# Mutations at the interface of a nanobody and an ABM domain-containing protein

Target, an ABM domain-containing protein from Nitrososphaerota (possibly one domain of it): MNPDQLQWIVEFSIKRGKQAEFERLAKEISDIVRRSEPGARKYEWFLNKKENRCVVIESYDSSITGISHVNGEAIKRVFPEILKIAKITRFEVCGNPSQELVNQLADVDAIVYQFIGGFSR

Starting nanobody (VHH): QVQLVESGGGLVQAGGSLRLSCAASGSNFGLNPNGWYRQAPGKQRELVAVIILGRFPQYADSVEGRSTISSDNAKNTVYLQLSSLKPEDTAVYYCNAKQASEDKTGPPLKYWGQGTQVTVSS

In silico complex, binder last:
Amino acid sequence: MNPDQLQWIVEFSIKRGKQAEFERLAKEISDIVRRSEPGARKYEWFLNKKENRCVVIESYDSSITGISHVNGEAIKRVFPEILKIAKITRFEVCGNPSQELVNQLADVDAIVYQFIGGFSR
Amino acid sequence: QVQLVESGGGLVQAGGSLRLSCAASGSNFGLNPNGWYRQAPGKQRELVAVIILGRFPQYADSVEGRSTISSDNAKNTVYLQLSSLKPEDTAVYYCNAKQASEDKTGPPLKYWGQGTQVTVSS
């Protein structure tokens, strides 16, 4: 187990009629992350079409790679377009993030959950 | 202790403009306000505009296209420019700041200003 590893859960509500555009943007940002952020070990977007809600499950090797994601090209290029058609409704960080990362995520109401047990293969 | 002080409210004619300011002061000089909310009489406080991750504006649908949020981090100040004002924009406007707690596992500390009244007349 890597004690520096982080997992994030982010939820969006999507504006009515914008689901197809949201899916395109989710694929675009995921593609940039996959190519440019090797420390992003998981970056998966899951859509509930009836509720117009999306859950994103992310994993980063460390707080350093998490901070790089927040300040990186994928976020810079695509996130403003996502914010035009969706709102963050949940942001949860699982693990032991650095104070710097928590500071950068405070304005999205990120809540930290510490590990208490379990495993990942 | 942290204090948030809003200014720039007042009475304005419909179609007019206002610029609201909110400055943070006190013993925590690194705190930057990042959001504006409003509360009309008999209604719940609602989001107007917020800066996400320190740099991405997001706006409520009701003010989209008529408002601009911006910040001056050197002055620990956030601004809200409102234009094309409508009587429905009449409300007390509050600024908000969020700061991570030092223990990291608690929720962000939330600070609110006292509010500034915006009144839009016909």

The site comprised two helical stretches of the target and their neighboring loops and strands. Binder CDR2 covered a hydrophobic patch formed by target Val70, Ile75, Phe79, Pro80, Leu83 and Val108. CDR3 lay along target Gln99 to Ala106, and its Lys98 and Lys110 formed salt bridges with target Asp109. Residues are numbered sequentially along each chain, not by an antibody scheme.

However plausible, all structures and binding effects described here were computed, not measured. Each mutant was built from and compared with the best design up to that point, termed the reference.

## S101E and P108R

The S101E/P108R mutant scored below the starting design, which remained the reference. In CDR3, Arg108 engaged target Ala110 in place of the proline's contacts with Ala106 and Asp109. Binder Glu101 gained a backbone hydrogen bond to target Gln99, but binder Ala100 lost target Asn103. The lost packing may have outweighed the new bonds.

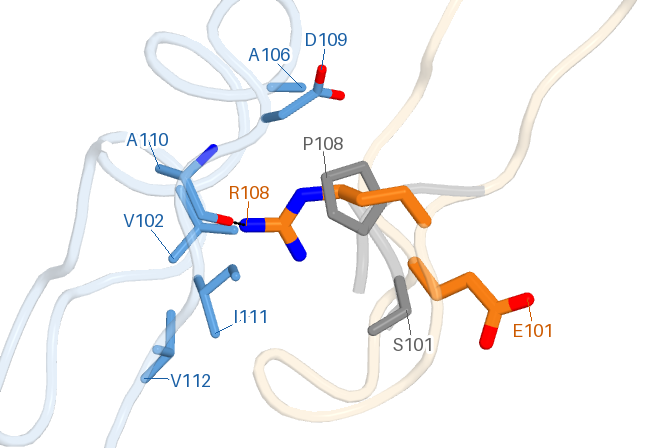
P108R and S101E, with old side chains in gray, new ones in orange, and target residues including Ala106, Asp109 and Ala110 in blue. Here and below, any dashes link polar atoms that lie close in one sampled model; a bond that most other predictions lack is treated as absent in the text.

## N34P, I52L and K110D

Combining N34P, I52L and K110D left predicted binding about the same, and the reference was kept. Binder Pro34 and Asp110 made no stable contacts, and Leu52 kept target Leu83 but not Val108. New CDR1 contacts, from Phe29 to target Gln99 and Asn32 to target Asp107, may have offset the lost salt bridge to target Asp109.

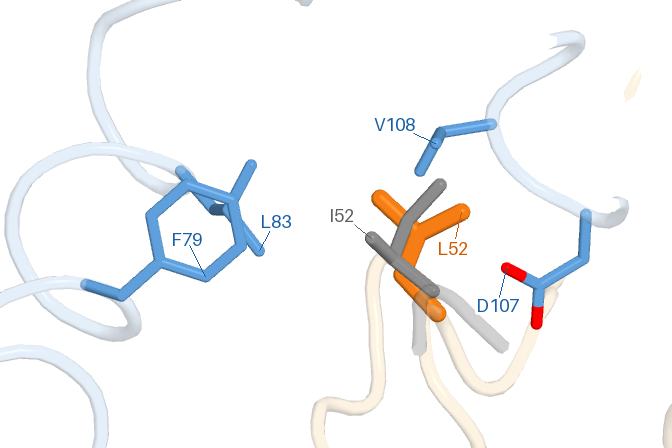
I52L beside target Phe79, Leu83 and Val108.

## F56L and S101D

F56L with S101D was computed to be unfavorable. In CDR2, Leu56 retained target Phe79, Pro80 and Leu83 but no longer reached Ile75, while binder Asp101 gained a backbone hydrogen bond to target Gln99. Reduced coverage of the hydrophobic patch was a plausible cause, although the added negative charge could also have contributed.

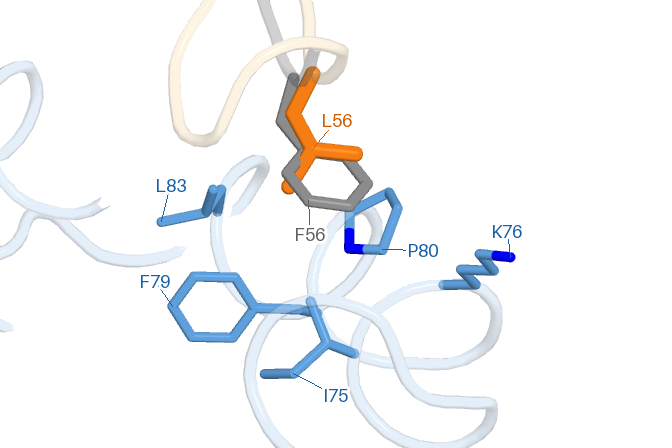
F56L among target Ile75, Phe79, Pro80 and Leu83.

## Q99R and E102K

The Q99R/E102K mutant scored about level with the reference and was not retained. Before and after mutation, these CDR3 positions only grazed target Ala106 and Gln99, respectively, which may explain their tolerance of positive charge. A salt bridge appeared between framework Glu64 and target Lys15 without evident net benefit.

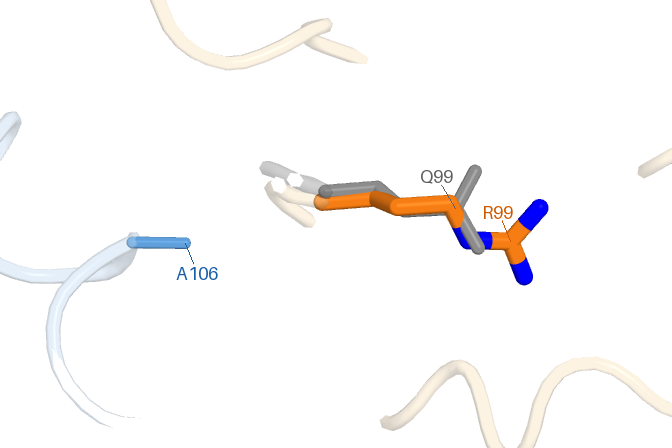
Q99R near target Ala106.

## N34E and K104D

N34E and K104D together were predicted to weaken binding. Binder Lys104 had hydrogen-bonded to target Asn96 and the Pro97 backbone while resting against Gln99 and Val102; aspartate bonded to target Gln114 instead. In CDR1, Glu34 brought a negative charge close to target Asp107, suggesting repulsion. CDR2 also lost hydrogen bonds to target Asn71 and Leu83.

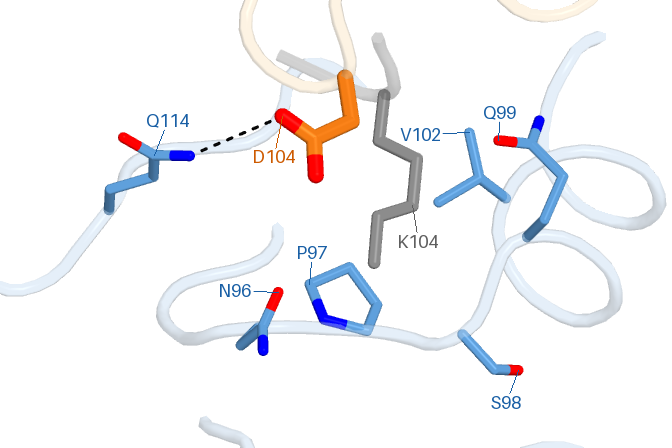
K104D with target Asn96, Pro97, Gln99, Val102 and Gln114.

## G30N and P33L

By the model, the G30N/P33L mutant was more likely to bind, and it became the reference. Neither CDR1 position had made a stable contact before. Binder Asn30 now lay against target Asn103 and hydrogen-bonded to it, and binder Asn32 bonded to that residue's backbone. Pairing of the amide groups offered an explanation, though Leu33, still without a contact, might have helped by reshaping the loop.

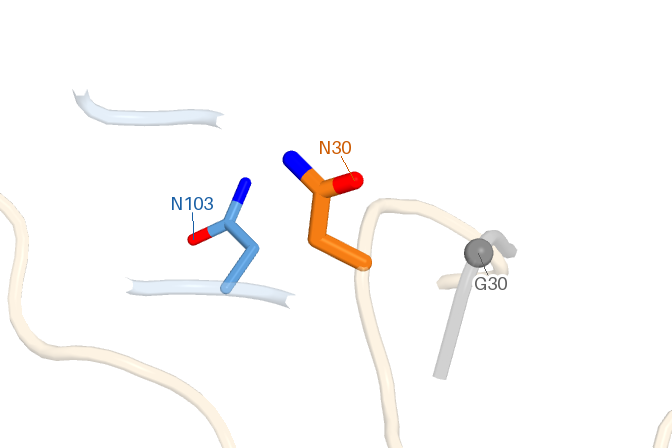
G30N beside target Asn103, with the previous binder superimposed on the new pose.

## N30Q and R55Y

N30Q with R55Y scored below the new reference. The longer Gln30 lost the hydrogen bond to target Asn103, suggesting that amide reach mattered. In CDR2, Tyr55 preserved the bond to target Asn71 and added contact with Lys76, but binder Ile52, Gln58 and Lys98 lost interactions with target Phe79, Leu83 and Asp109, respectively.

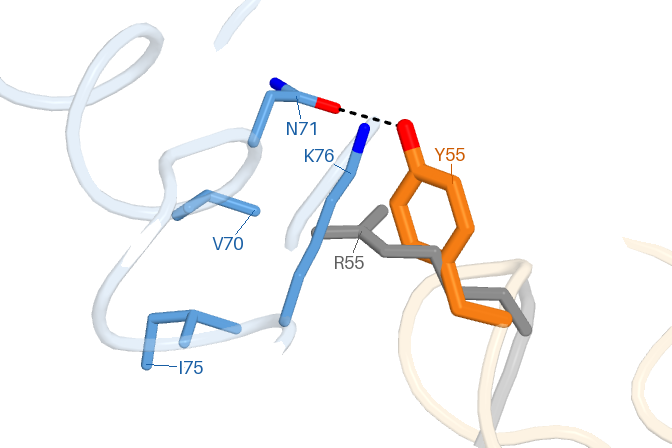
R55Y near target Asn71 and Lys76.

## G54E, F56W and S101T

The combination of G54E, F56W and S101T was computed to be strongly unfavorable. Despite its larger ring, binder Trp56 lost target Lys76 and Leu83, and binder Ile52 lost Phe79. Glu54 and Thr101 kept their backbone hydrogen bonds to target Asp107 and Gln99, respectively. A poorly fitting indole, a carboxylate beside Asp107, or both could have been responsible.

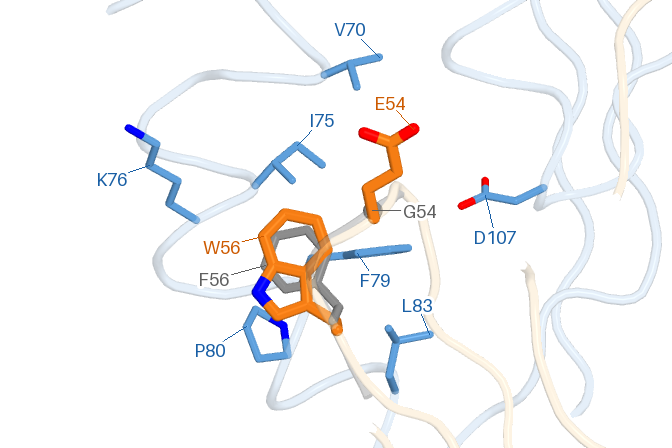
F56W and G54E with target Lys76, Phe79, Leu83 and Asp107.

## A100L and P107A

A large weakening of binding was predicted for A100L with P107A. In CDR3, Leu100 added target Ala106 to the alanine's contacts with Val102 and Asn103, while Ala107, like the proline, only brushed target Ile111. However, binder Asn32 lost its bond to target Asn103, and binder Lys98 lost Ala106 and Asp107. The bulkier leucine may have displaced its neighbors.

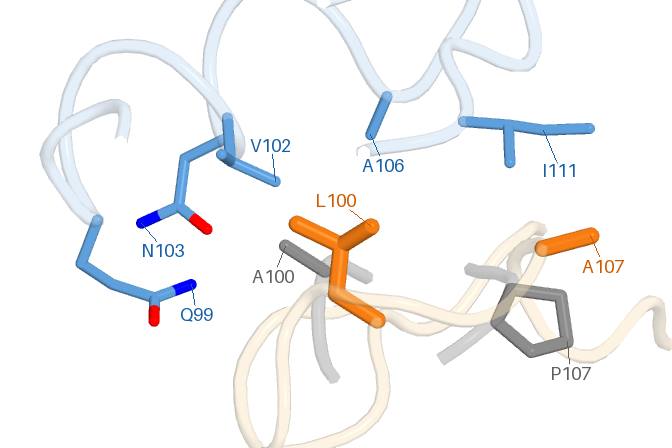
A100L and P107A with target Val102, Asn103, Ala106 and Ile111.

## I52L and S101P

The I52L/S101P mutant scored above the reference, and both mutations were carried forward. Binder Leu52 kept target Leu83 and exchanged Phe79 for Val108, while Pro101 gave up the backbone bond to target Gln99. Binder Gln58 replaced Phe56 against target Leu83, and binder Pro107 settled against Ile111. Proline may have stiffened CDR3 usefully, but neither this mutant nor the earlier, neutral one containing I52L separated the contributions.

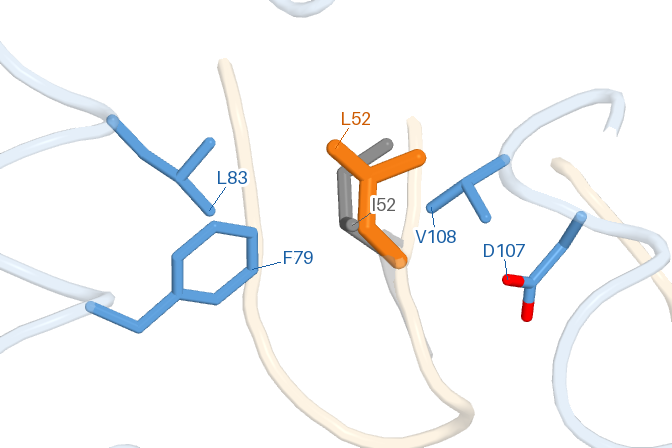
I52L with target Phe79, Leu83 and Val108.

## I51N and A100L

With I51N and A100L, the nanobody was far less likely to bind, by the model. Binder Leu100 held target Val102 but lost Asn103, and Asn51 stayed marginal to the interface. In CDR2, Leu53 gained target Leu105, but Phe56 lost Lys76 and Gln58 lost Leu83. Crowding at position 100 was again plausible, as was disturbance of CDR2 by a polar residue at 51.

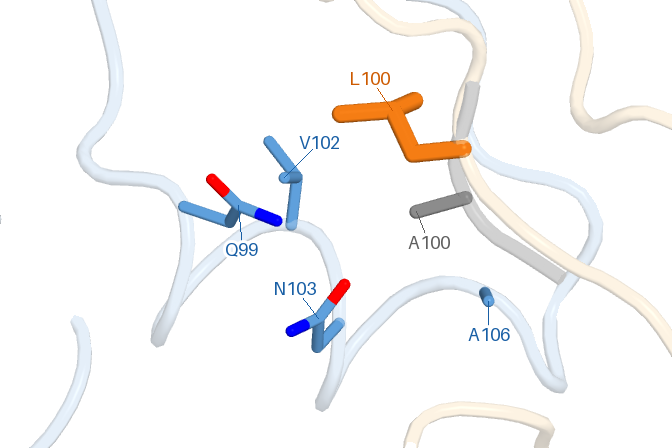
A100L facing target Val102 and Asn103.

## Q58G and P108Y

Q58G plus P108Y scored far below the reference. Glycine removed the CDR2 side chain that had hydrogen-bonded to the backbone of target Leu83 and Ala86. Binder Tyr108 extended its contacts to target Val102 and Ala110, and other contacts shifted, with binder Leu52 losing Val108 and Pro107 losing Ile111. The tyrosine's wider footprint apparently either failed to compensate or was itself disruptive.

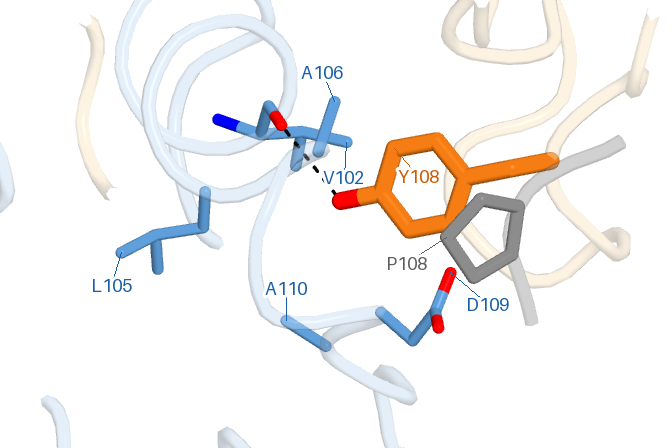
P108Y among target Val102, Ala106, Asp109 and Ala110.

## L52F, P57R and T105Q

Together, L52F, P57R and T105Q were predicted to weaken binding greatly. Binder Phe52 met target Leu83 and Val108 just as leucine had, and positions 57 and 105 had little contact to lose. Binder Gln58 no longer rested against target Leu83, but the contacts did not explain so large an effect.

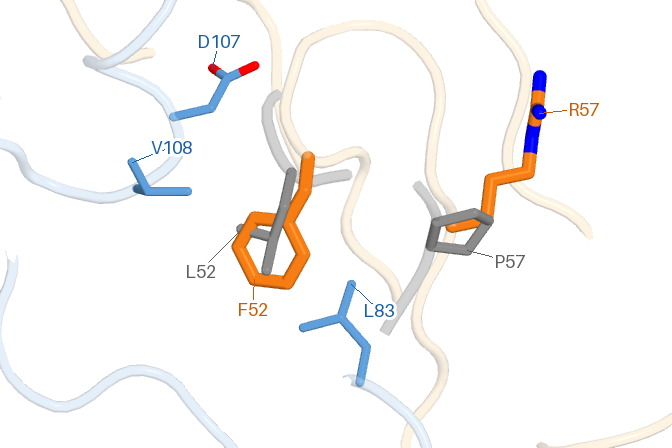
L52F and P57R near target Leu83 and Val108.

## L52I and A100T

The reversion L52I, paired with A100T, was computed to be highly unfavorable. Binder Thr100 hydrogen-bonded to target Asn103, but Ile52 lost target Val108. The bond from binder Gln58 to target Ala86 and the salt bridge from framework Asp61 to target Lys15 also disappeared. The result again suggested limited room at position 100, although the reversion may have shared the cost.

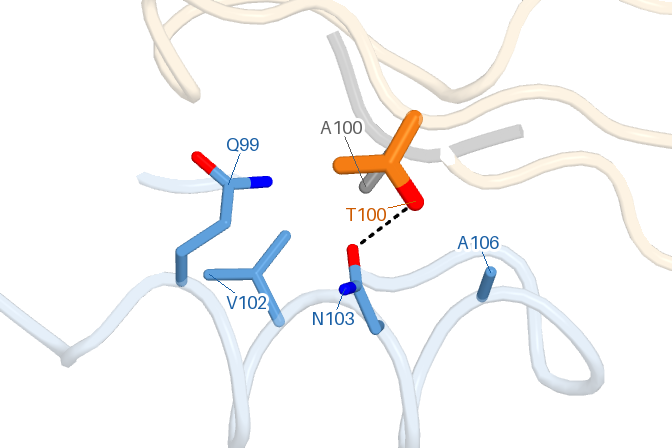
A100T facing target Val102 and Asn103.

## G54Q and K104G

G54Q with K104G was computed to be roughly neutral and was not adopted. Gly104 gave up the lysine's hydrogen bonds to target Asn96 and Pro97. Meanwhile, binder Gln54 added bonds to target Asp107 and the backbone of target Gln104, and binder Asn34 also engaged Asp107. These gains may have balanced the loss in CDR3.

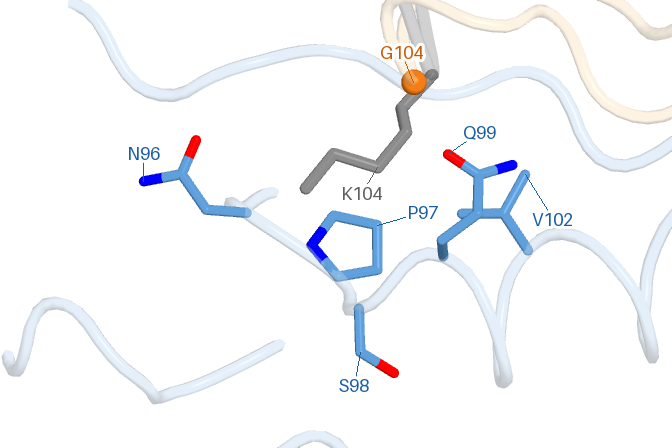
K104G with target Asn96, Pro97, Gln99 and Val102.

## T105S and P108V

Predicted binding was essentially unchanged by T105S and P108V, so the reference stood. Binder Val108 reproduced the proline's contacts with target Ala106 and Asp109, consistent with a compact nonpolar residue sufficing there. Ser105 shed only marginal contacts, and binder Pro107 lost target Ile111 at no apparent cost.

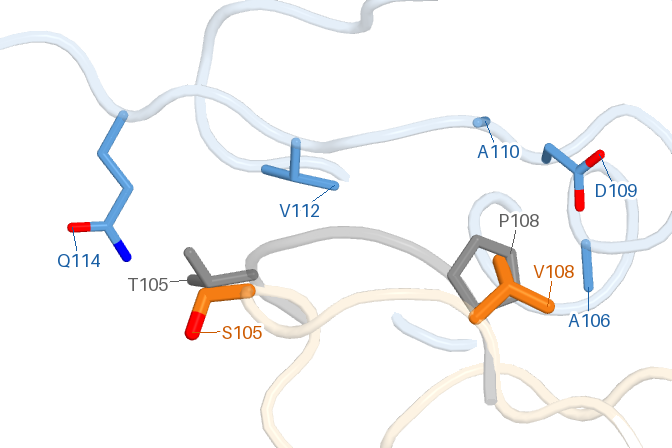
P108V and T105S with target Ala106, Asp109, Val112 and Gln114.

## N28I, N32K and G54S

N28I, N32K and G54S were jointly predicted to strengthen binding, and this mutant became the reference. In CDR1, Lys32 traded a hydrogen bond to the target Asn103 backbone for contact with Asp107. Binder Ser54 kept the backbone bond to Asp107, and position 28 still had no stable contact. A positive charge near the aspartate may have helped, although no salt bridge was seen and no mutation was tested alone.

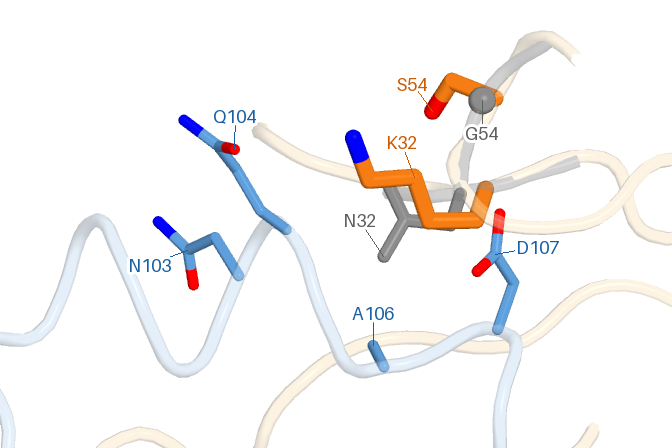
N32K and G54S near target Asn103 and Asp107.

## I51V and P108V

The I51V/P108V mutant scored on a par with the reference and did not replace it. Binder Val51, like isoleucine, only skimmed target Asp107. Val108 again preserved contact with target Ala106 and Asp109 while binder Pro107 lost Ile111, suggesting that both conservative replacements were tolerated.

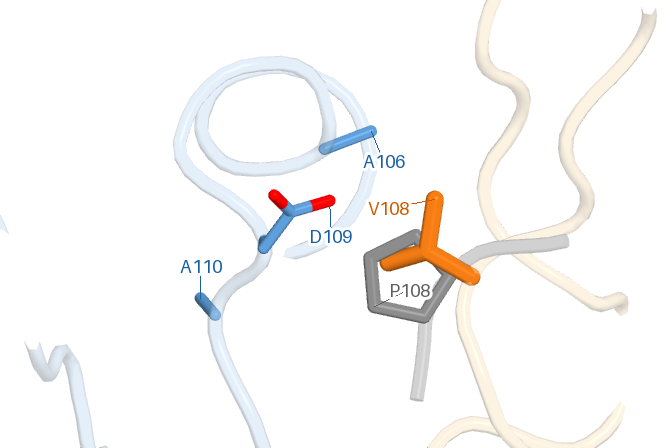
P108V beside target Ala106, Asp109 and Ala110.

## The design carrying N28I, G30N, N32K, P33L, I52L, G54S and S101P

The best design scored far above the starting nanobody, and its interface was predicted with confidence.

Final sequence: QVQLVESGGGLVQAGGSLRLSCAASGSIFNLKLNGWYRQAPGKQRELVAVILLSRFPQYADSVEGRSTISSDNAKNTVYLQLSSLKPEDTAVYYCNAKQAPEDKTGPPLKYWGQGTQVTVSS

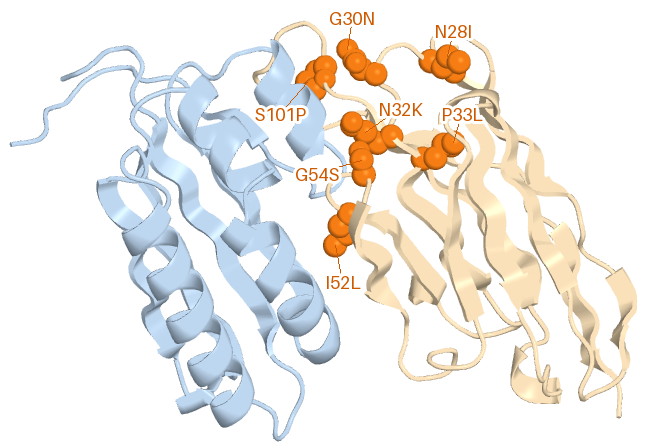
The final complex, with the target in pale blue, the binder in pale orange and side chains that differ from the start as orange spheres.

## What the predictions favored

Because mutations were always made in groups, preferences at single positions remained inferences. On the target's hydrophobic patch, the predictions favored binder Leu52, Leu53 and Phe56, with Gln58 bonded to the backbone at its edge. Around target Asn103 and Asp107, they favored a short amide at binder position 30, lysine at 32 and an uncharged residue such as serine at 54.

In CDR3, the favored residues were compact: alanine at 100, proline at 101, and proline or valine at 108. Salt bridges from binder Lys98 and Lys110 to target Asp109, and from binder Asp61 to target Lys15, persisted in the final design, as did the hydrogen bonds of binder Lys104. Lys104 and Lys110 nevertheless appeared replaceable when other contacts were gained.

The predictions argued most consistently against enlarging binder Ala100. They also disfavored mutants that replaced Phe56, removed the Gln58 side chain, placed bulky residues at 52 or 108, or introduced acidic residues at 34, 54, 101 or 104. Extra contacts at a mutated position were often no advantage when established ones elsewhere were lost.